Bacterial dihydrofolate reductase offers a binder a surface of mixed chemistry. At the site considered here, prolines, leucines and aromatic rings lie among lysine and arginine side chains, largely on loops. A small helical protein has to cover the nonpolar groups while leaving the neighboring charges with either water or a suitable partner.

The target sequence is: MTRIGLIWAEAQGGVIGAGGTMPWHVPEDLAHFKEVTLGAPVVMGRRTWESLPERFRPLPGRENIVVTRQGDWSADGTRTAGSVDAALDGLDEAWVIGGGEIFREVVDRADRLEVTELDLDVPGDAFAPSRDGFRRVSEGEWQTSRTGIRYRFLTYER

The starting design, a minibinder of 93 residues, is: GIEKEFDELIEKAKKGELVEKLLFHATFVNVFQPDDELAEELANIADSIAFAYVYKNVSKEEWVEKLDKLREFAEKAFEAIEEAFREEARRKQ

In silico complex, binder last:
């Protein structure tokens, strides 16, 4: 059985993206993401892959797995999977890193959520999945980013 | 490649466009480069740019100067990242 974690940052209302990007700048969250996922496979949809800066495709230090139904799609340094189930098959652990559609497809199978809450009100078109059915096992204190945005790290398990 | 994409974002940001995307890319460069002193310098210029963008409190000349500094520090960070990748590759051989 694969241990499945989801990791995301969200603004108020569960916003995780707008127009293919994250509409905020919180370096502490990216550092958290790097530490949490280092050494484990990361699973993402094609839009999330395309949102990464070119120099960091693939994300270093971890296996990059891109879920797409396009059978002829490929990218150097990645494994392509036709479904989330195929991406996870044979893995001992994985972190799912987005987008919203991929999160919703897998959340019912997930064991752990690493959620960064941002005290920020911005419009968006991509949204986090429900946390229903998970127990909050860690609640970090609100901190102020060097960019002025307040944030906290939450861990959920089940 | 990667430098071209970053340079294009710098040029768009000089026109007030895609500043958030530029800062997102700069954050990756900062977080993934191994040099702590350079990381602090890059973070400080990125913060200065973010502040100037939010408050619209600098001249066009100052704005361009900040973006040119970001490019300079990012170029140093790209070199540090590339050296780290070469070191990693040598260890795997």
């Amino acid at each position: 059985m694969t241990r499945i974690g989801l990791i995301w940052a969200e603004a108020q209302g569960g916003v995780i993206g707008a127009g293919g990007t994250m509409p905020w700048h919180v370096p502490e969250d990216l550092a958290h993401f790097k530490e949490v996922t280092l050494g484990a496979p990361v699973v993402m949809g094609r839009r999330t892959w395309e949102s990464l800066p070119e120099r960091f495709r693939p994300l270093p230090g971890r296996e990059n797995i891109v879920v797409t139904r396009q059978g002829d799609w490929s990218a150097d340094g990645t494994r392509t999977a036709g479904s989330v189930d195929a991406a996870l098959d044979g893995l001992d652990e994985a972190w799912v890193i987005g987008g919203g559609e991929i999160f919703r497809e897998v959340v019912d199978r997930a064991d752990r959520l690493e959620v960064t809450e941002l005290d920020l009100d911005v419009p968006g078109d991509a949204f986090a999945p429900s946390r229903d059915g998970f127990r909050r096992v860690s609640e970090g204190e609100w901190q102020t980013s060097r960019t002025g945005i307040r944030y906290r790290f939450l861990t959920y398990e089940r | 490649g990667i430098e071209k994409e970053f340079d294009e974002l710098i040029e768009k940001a000089k026109k007030g466009e895609l500043v958030e995307k530029l800062l997102f890319h700069a954050t990756f460069v900062n977080v993934f480069q191994p040099d702590d002193e350079l990381a602090e310098e890059l973070a400080n210029i990125a913060d200065s740019i973010a502040f100037a963008y939010v408050y619209k409190n600098v001249s066009k000349e100052e704005w361009v100067e900040k973006l040119d500094k970001l490019r300079e520090f990012a170029e140093k960070a790209f070199e540090a990242i590339e050296e780290a990748f070469r070191e990693e590759a040598r260890r795997k051989q």

Every structure and every gain or loss in binding described here is a computed prediction, unconfirmed by measurement. At the outset, the binder's second helix supplies most of the interface, its third reaches target R146, and its first and fourth meet the target loop running from E54 to P60. Each design is made from, and compared with, the current lead, which is initially the starting design.

With E20F+D47E, the binder is more likely to bind, by the model. In helix 2, binder E20 has no stable partner, whereas F20 lies against target P23, W24 and H25. In helix 3, E47 keeps the salt bridge that aspartate makes with target R146, and elsewhere binder F28 gains target L59. The new ring plausibly helps by covering proline and aromatic surfaces, though the swaps are not tested separately. This design becomes the current lead.

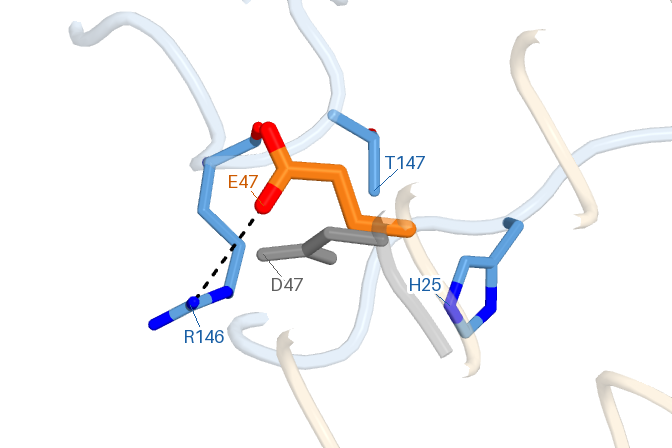
The D47E swap, with the old side chain in gray, the new one in orange, and target H25, R146 and T147 in blue. Each close-up shows one of several predicted models, with close polar atoms joined by dashes; a bond that most other predictions lack is treated as absent in the text.

E47D+F85E raises the predicted likelihood of binding. The restored aspartate still pairs with target R146 and also touches T147. In helix 4, position 85 trades nonpolar contact with target P60 for a salt bridge to R55. Binder E82 loses its own bridge to that arginine, and binder T27 its hydrogen bond to target H25, so any benefit may lie in better placement of charge. Both swaps are carried forward.

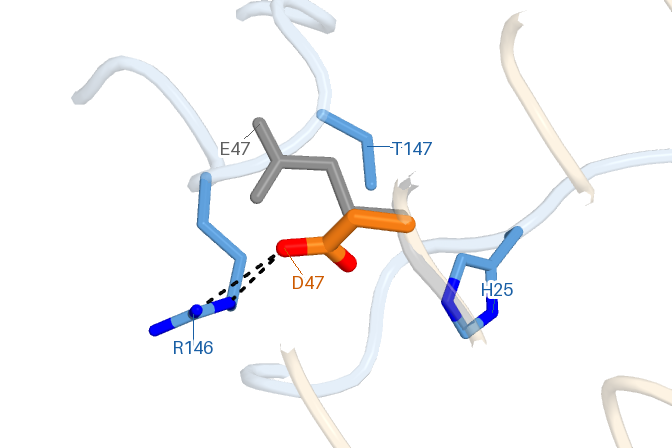
E47D beside target H25, R146 and T147.

The design carrying F20V+F78V is far less likely to bind, by the model. Valine at 20 reaches target P23 but not W24, and valine at 78, in helix 4, gives up the ring's contacts with target R55 and F56. Among other shifts, binder E3 loses its salt bridge to target R55. Both shorter side chains probably leave surface uncovered, and the current lead stands.

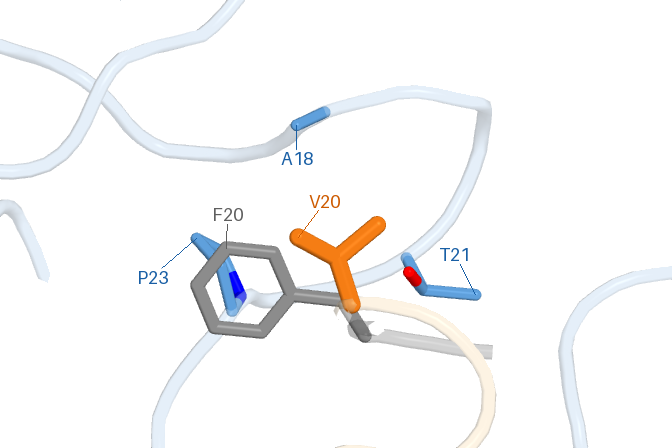
F20V, with the old binder laid onto the new pose, near target A18, T21 and P23.

F20P+A46L makes binding much less likely in the model and is set aside. Proline at 20 loses the contacts with target P23 and W24, and it lacks the backbone NH used in helical hydrogen bonding. In helix 3, A46 grazes target H25, while the larger leucine finds no lasting contact, and binder A50 also loses touch with that histidine. Removal of the ring at 20 is again a plausible cause, though not an isolated one.

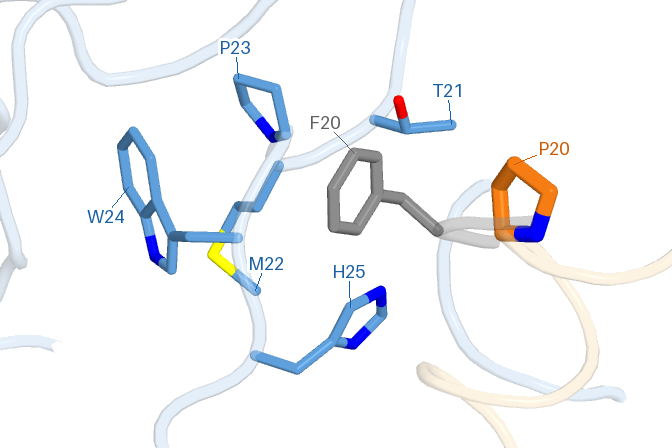
F20P alongside the target stretch from T21 to H25.

For T27M+V31F, the modelled likelihood of binding is about unchanged. Methionine at 27, in helix 2, keeps threonine's contacts with target P27 and L30 and adds H25. A turn along, phenylalanine at 31 touches only target K34, giving up valine's contacts with L30 and A31 and the backbone hydrogen bond to that lysine. Gain and loss may cancel, and neither swap is kept.

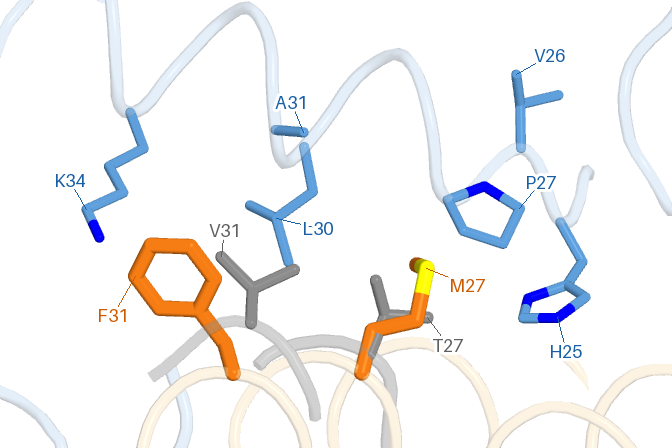
T27M and V31F with target H25, P27, L30, A31 and K34.

N30L+F32E gives a design that is more likely to bind, by the model. Binder F32, in helix 2, lies against target K34, F56 and P60. Glutamate lets go of the proline but stays against the others and forms a salt bridge with K34, a sensible pairing where nonpolar surface meets a positive charge. Leucine at binder position 30 only brushes target P27, where asparagine has no consistent contact. The salt bridge is the more evident explanation, but the swaps come together, and both enter the current lead.

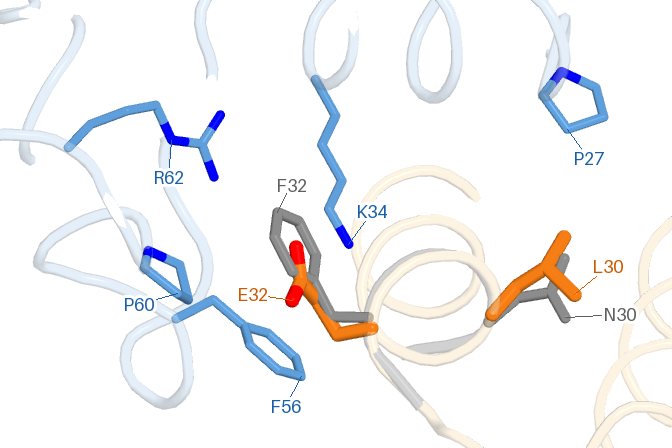
F32E and N30L with target P27, K34, F56, P60 and R62.

After F24V+V31W, the model rates the binder less likely to bind. Valine at 24, in helix 2, still touches target M22, as phenylalanine does. Tryptophan at 31 retains target A31 but loses L30 and the backbone hydrogen bond to K34, and binder E32 no longer nestles against that lysine. The indole may be too bulky to sit as valine does against the target helix. The current lead is retained.

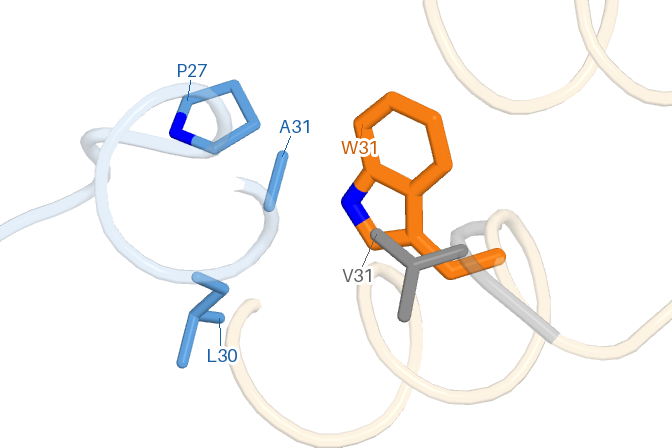
V31W facing target P27, L30 and A31.

L23I+A43L leaves the binder far less likely to bind, by the model. Isoleucine at 23, in helix 2, meets target H25 just as leucine does, and leucine at 43, in helix 3, adds target P27 to alanine's contact with R146. These contacts do not explain so large a drop. Both swaps are discarded.

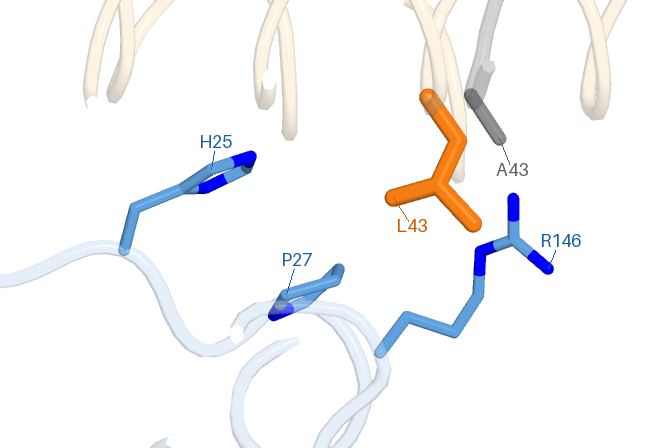
A43L among target H25, P27 and R146.

With A46T+D47Q, binding is predicted to be about as likely as before. Threonine turns alanine's glancing contact with target H25 into a hydrogen bond, and binder T27 bonds to that histidine too. Glutamine at 47 replaces the salt bridge to target R146 with hydrogen bonds to its side chain and backbone, and loses T147. The neutral bonds may roughly repay the lost charge pair, and the current lead stays.

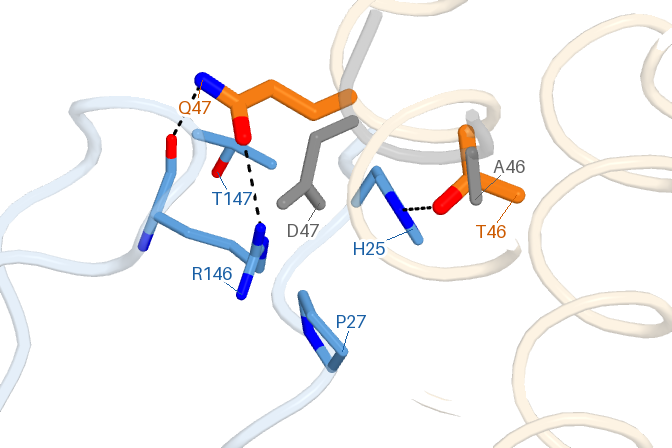
D47Q and A46T near target H25, P27, R146 and T147.

The combination F24W+T27V+D47Q is much less likely to bind, by the model, and is not adopted. Tryptophan keeps target M22 and adds a hydrogen bond to the backbone of S51, while valine keeps target P27 and L30 and adds H25. Glutamine bonds to the backbone of target R146, this time with no bond to its side chain in place of the salt bridge. That loss may matter, but D47Q is tolerated alongside A46T, so it cannot simply take the blame.

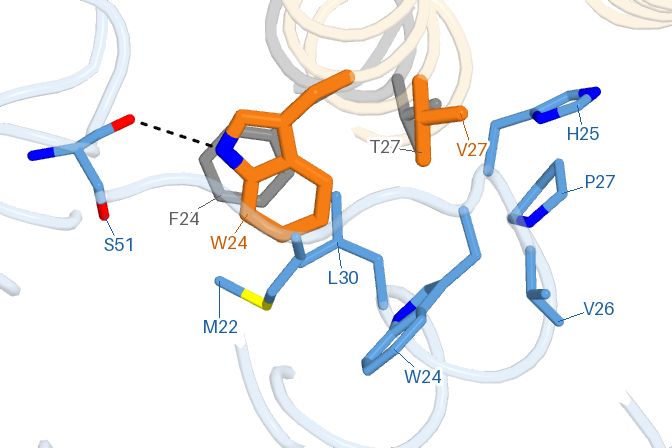
F24W and T27V with target M22, H25, P27, L30 and S51.

F28M+L30F makes little difference to the computed likelihood of binding. Binder F28, in helix 2, sits among target L30, P53, F56 and L59, and methionine reaches all but L59. Phenylalanine at binder position 30 settles more fully against target P27, and binder F24 spreads onto target L30, L52 and P53. A flexible nonpolar chain seems able to stand in for the ring, perhaps with help from these neighbors. The current lead does not change.

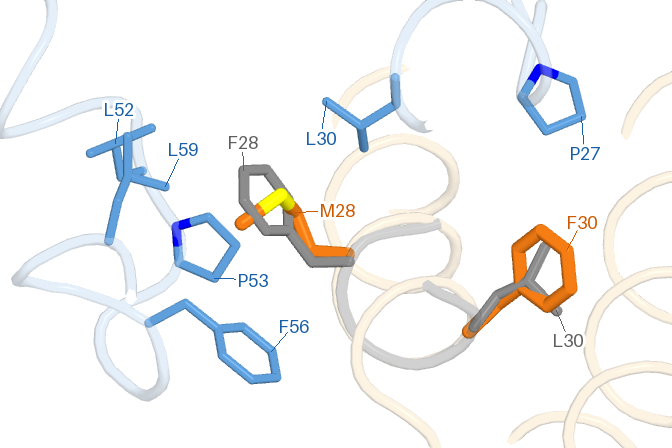
Binder swaps F28M and L30F with target P27, L30, L52, P53, F56 and L59.

E3D+L23F+F28I is far less likely to bind, by the model. In the current lead, binder E3 pairs with target R55 from a loop, L23 rests on target H25, and F28 occupies the nonpolar patch around target F56. The variant cannot be placed reliably on the target, so there are no new contacts from which to assign a cause. It is dropped.

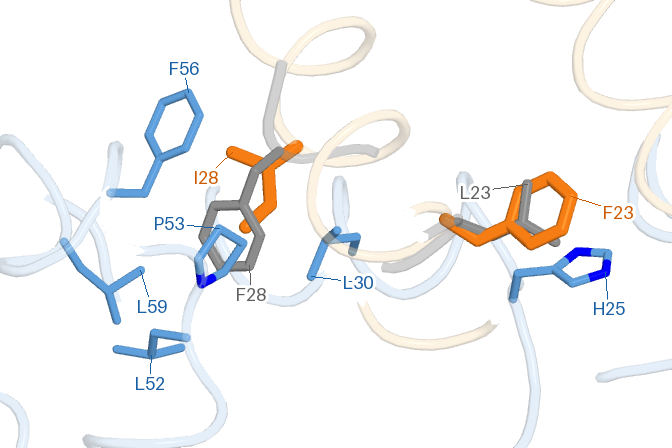
F28I and L23F, drawn with target H25, L30, L52, P53, F56 and L59.

Given E3P+F20Y+D36P, the model finds the binder more likely to bind. Proline at 3 stays against target R55 without the salt bridge, and tyrosine at 20 preserves the ring contacts with target P23 and W24. Position 36, in helix 3, has no persistent partner before or after. No added contact accounts for the gain, although prolines near the starts of helices may steady the binder's backbone. All three swaps pass into the current lead.

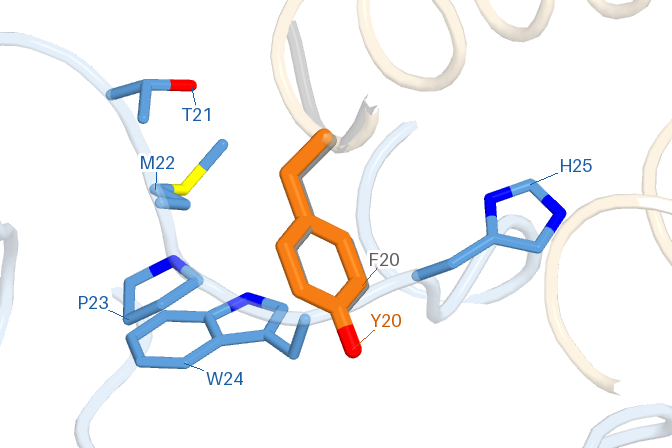
F20Y beside target T21, M22, P23, W24 and H25.

E5R+F28I sharply lowers the predicted likelihood of binding. Arginine at 5, in helix 1, removes a like-charge approach to target E54 but also forfeits the hydrogen bond to its backbone. Isoleucine at 28 holds target P53 and F56 while losing L30 and L59, even as binder F24 picks up target L30 and L52. The short, branched chain may span this patch less well than phenylalanine or methionine. Neither swap is retained.

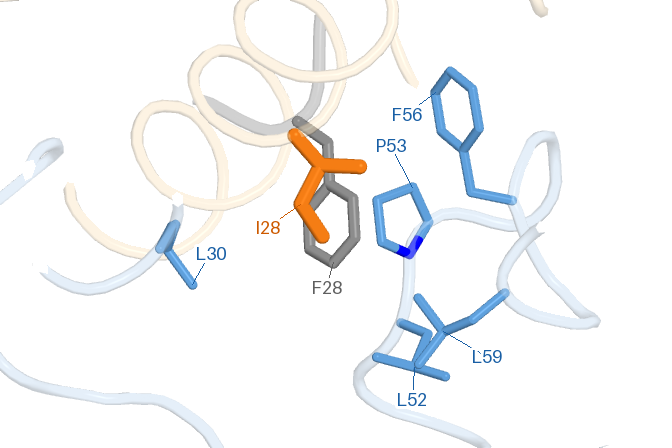
F28I against target L30, L52, P53, F56 and L59.

A binder with L23G+F28Y+V31Y is much less likely to bind, by the model. Glycine, which favors helices poorly, scarcely reaches target H25, and binder A50 loses that residue as well. Tyrosine at 28 keeps phenylalanine's partners but brings a hydroxyl into nonpolar surroundings. Tyrosine at 31 exchanges contact with target K34 for a hydrogen bond to the backbone of target P27. Any of these could contribute, and the current lead remains.

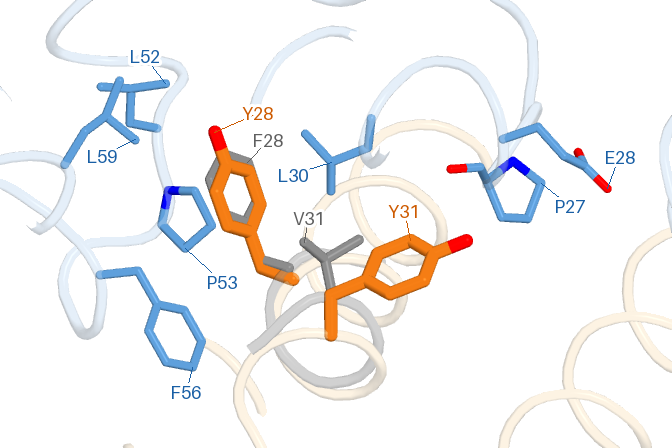
F28Y and V31Y with target P27, L30, P53, F56 and L59.

The best design overall carries E3P+E20Y+N30L+F32E+D36P+F85E relative to the start, and by the model it is far more likely to bind than the starting design.

Its sequence is: GIPKEFDELIEKAKKGELVYKLLFHATFVLVEQPDPELAEELANIADSIAFAYVYKNVSKEEWVEKLDKLREFAEKAFEAIEEAEREEARRKQ

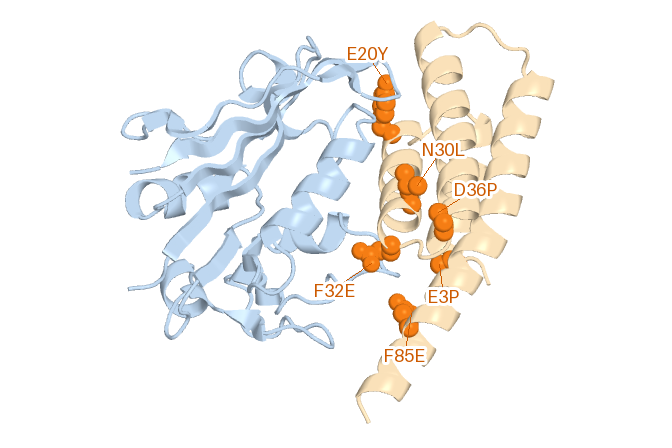
The whole final complex, with the target in pale blue, the binder in pale orange, and side chains that differ from the start as orange spheres.

For this target, the predictions favor a mostly nonpolar face on binder helix 2. It has an aromatic ring at 20 for target P23 and W24, leucine at 23 for target H25, and phenylalanine at 24 for target M22. Phenylalanine at 28, or possibly methionine, spans target L30, P53 and F56, flanked by compact T27 and V31. Binder V29, F78 and I81 add cover to target F56.

Around this center, the model prefers acidic side chains opposite the target's positive charges: binder E32 with K34, D47 with R146, and E85 with R55. Glutamine at 47 is tolerated when accompanied by T46, and prolines are accepted at 3 and 36.

The swaps to avoid are inferred from combinations, so each is a caution. Predicted binding falls in designs that remove the ring at binder position 20, 24 or 78, replace L23 or E5, enlarge A43, pair W24 with V27 and Q47, put isoleucine or tyrosine at 28, or put tryptophan or tyrosine at 31.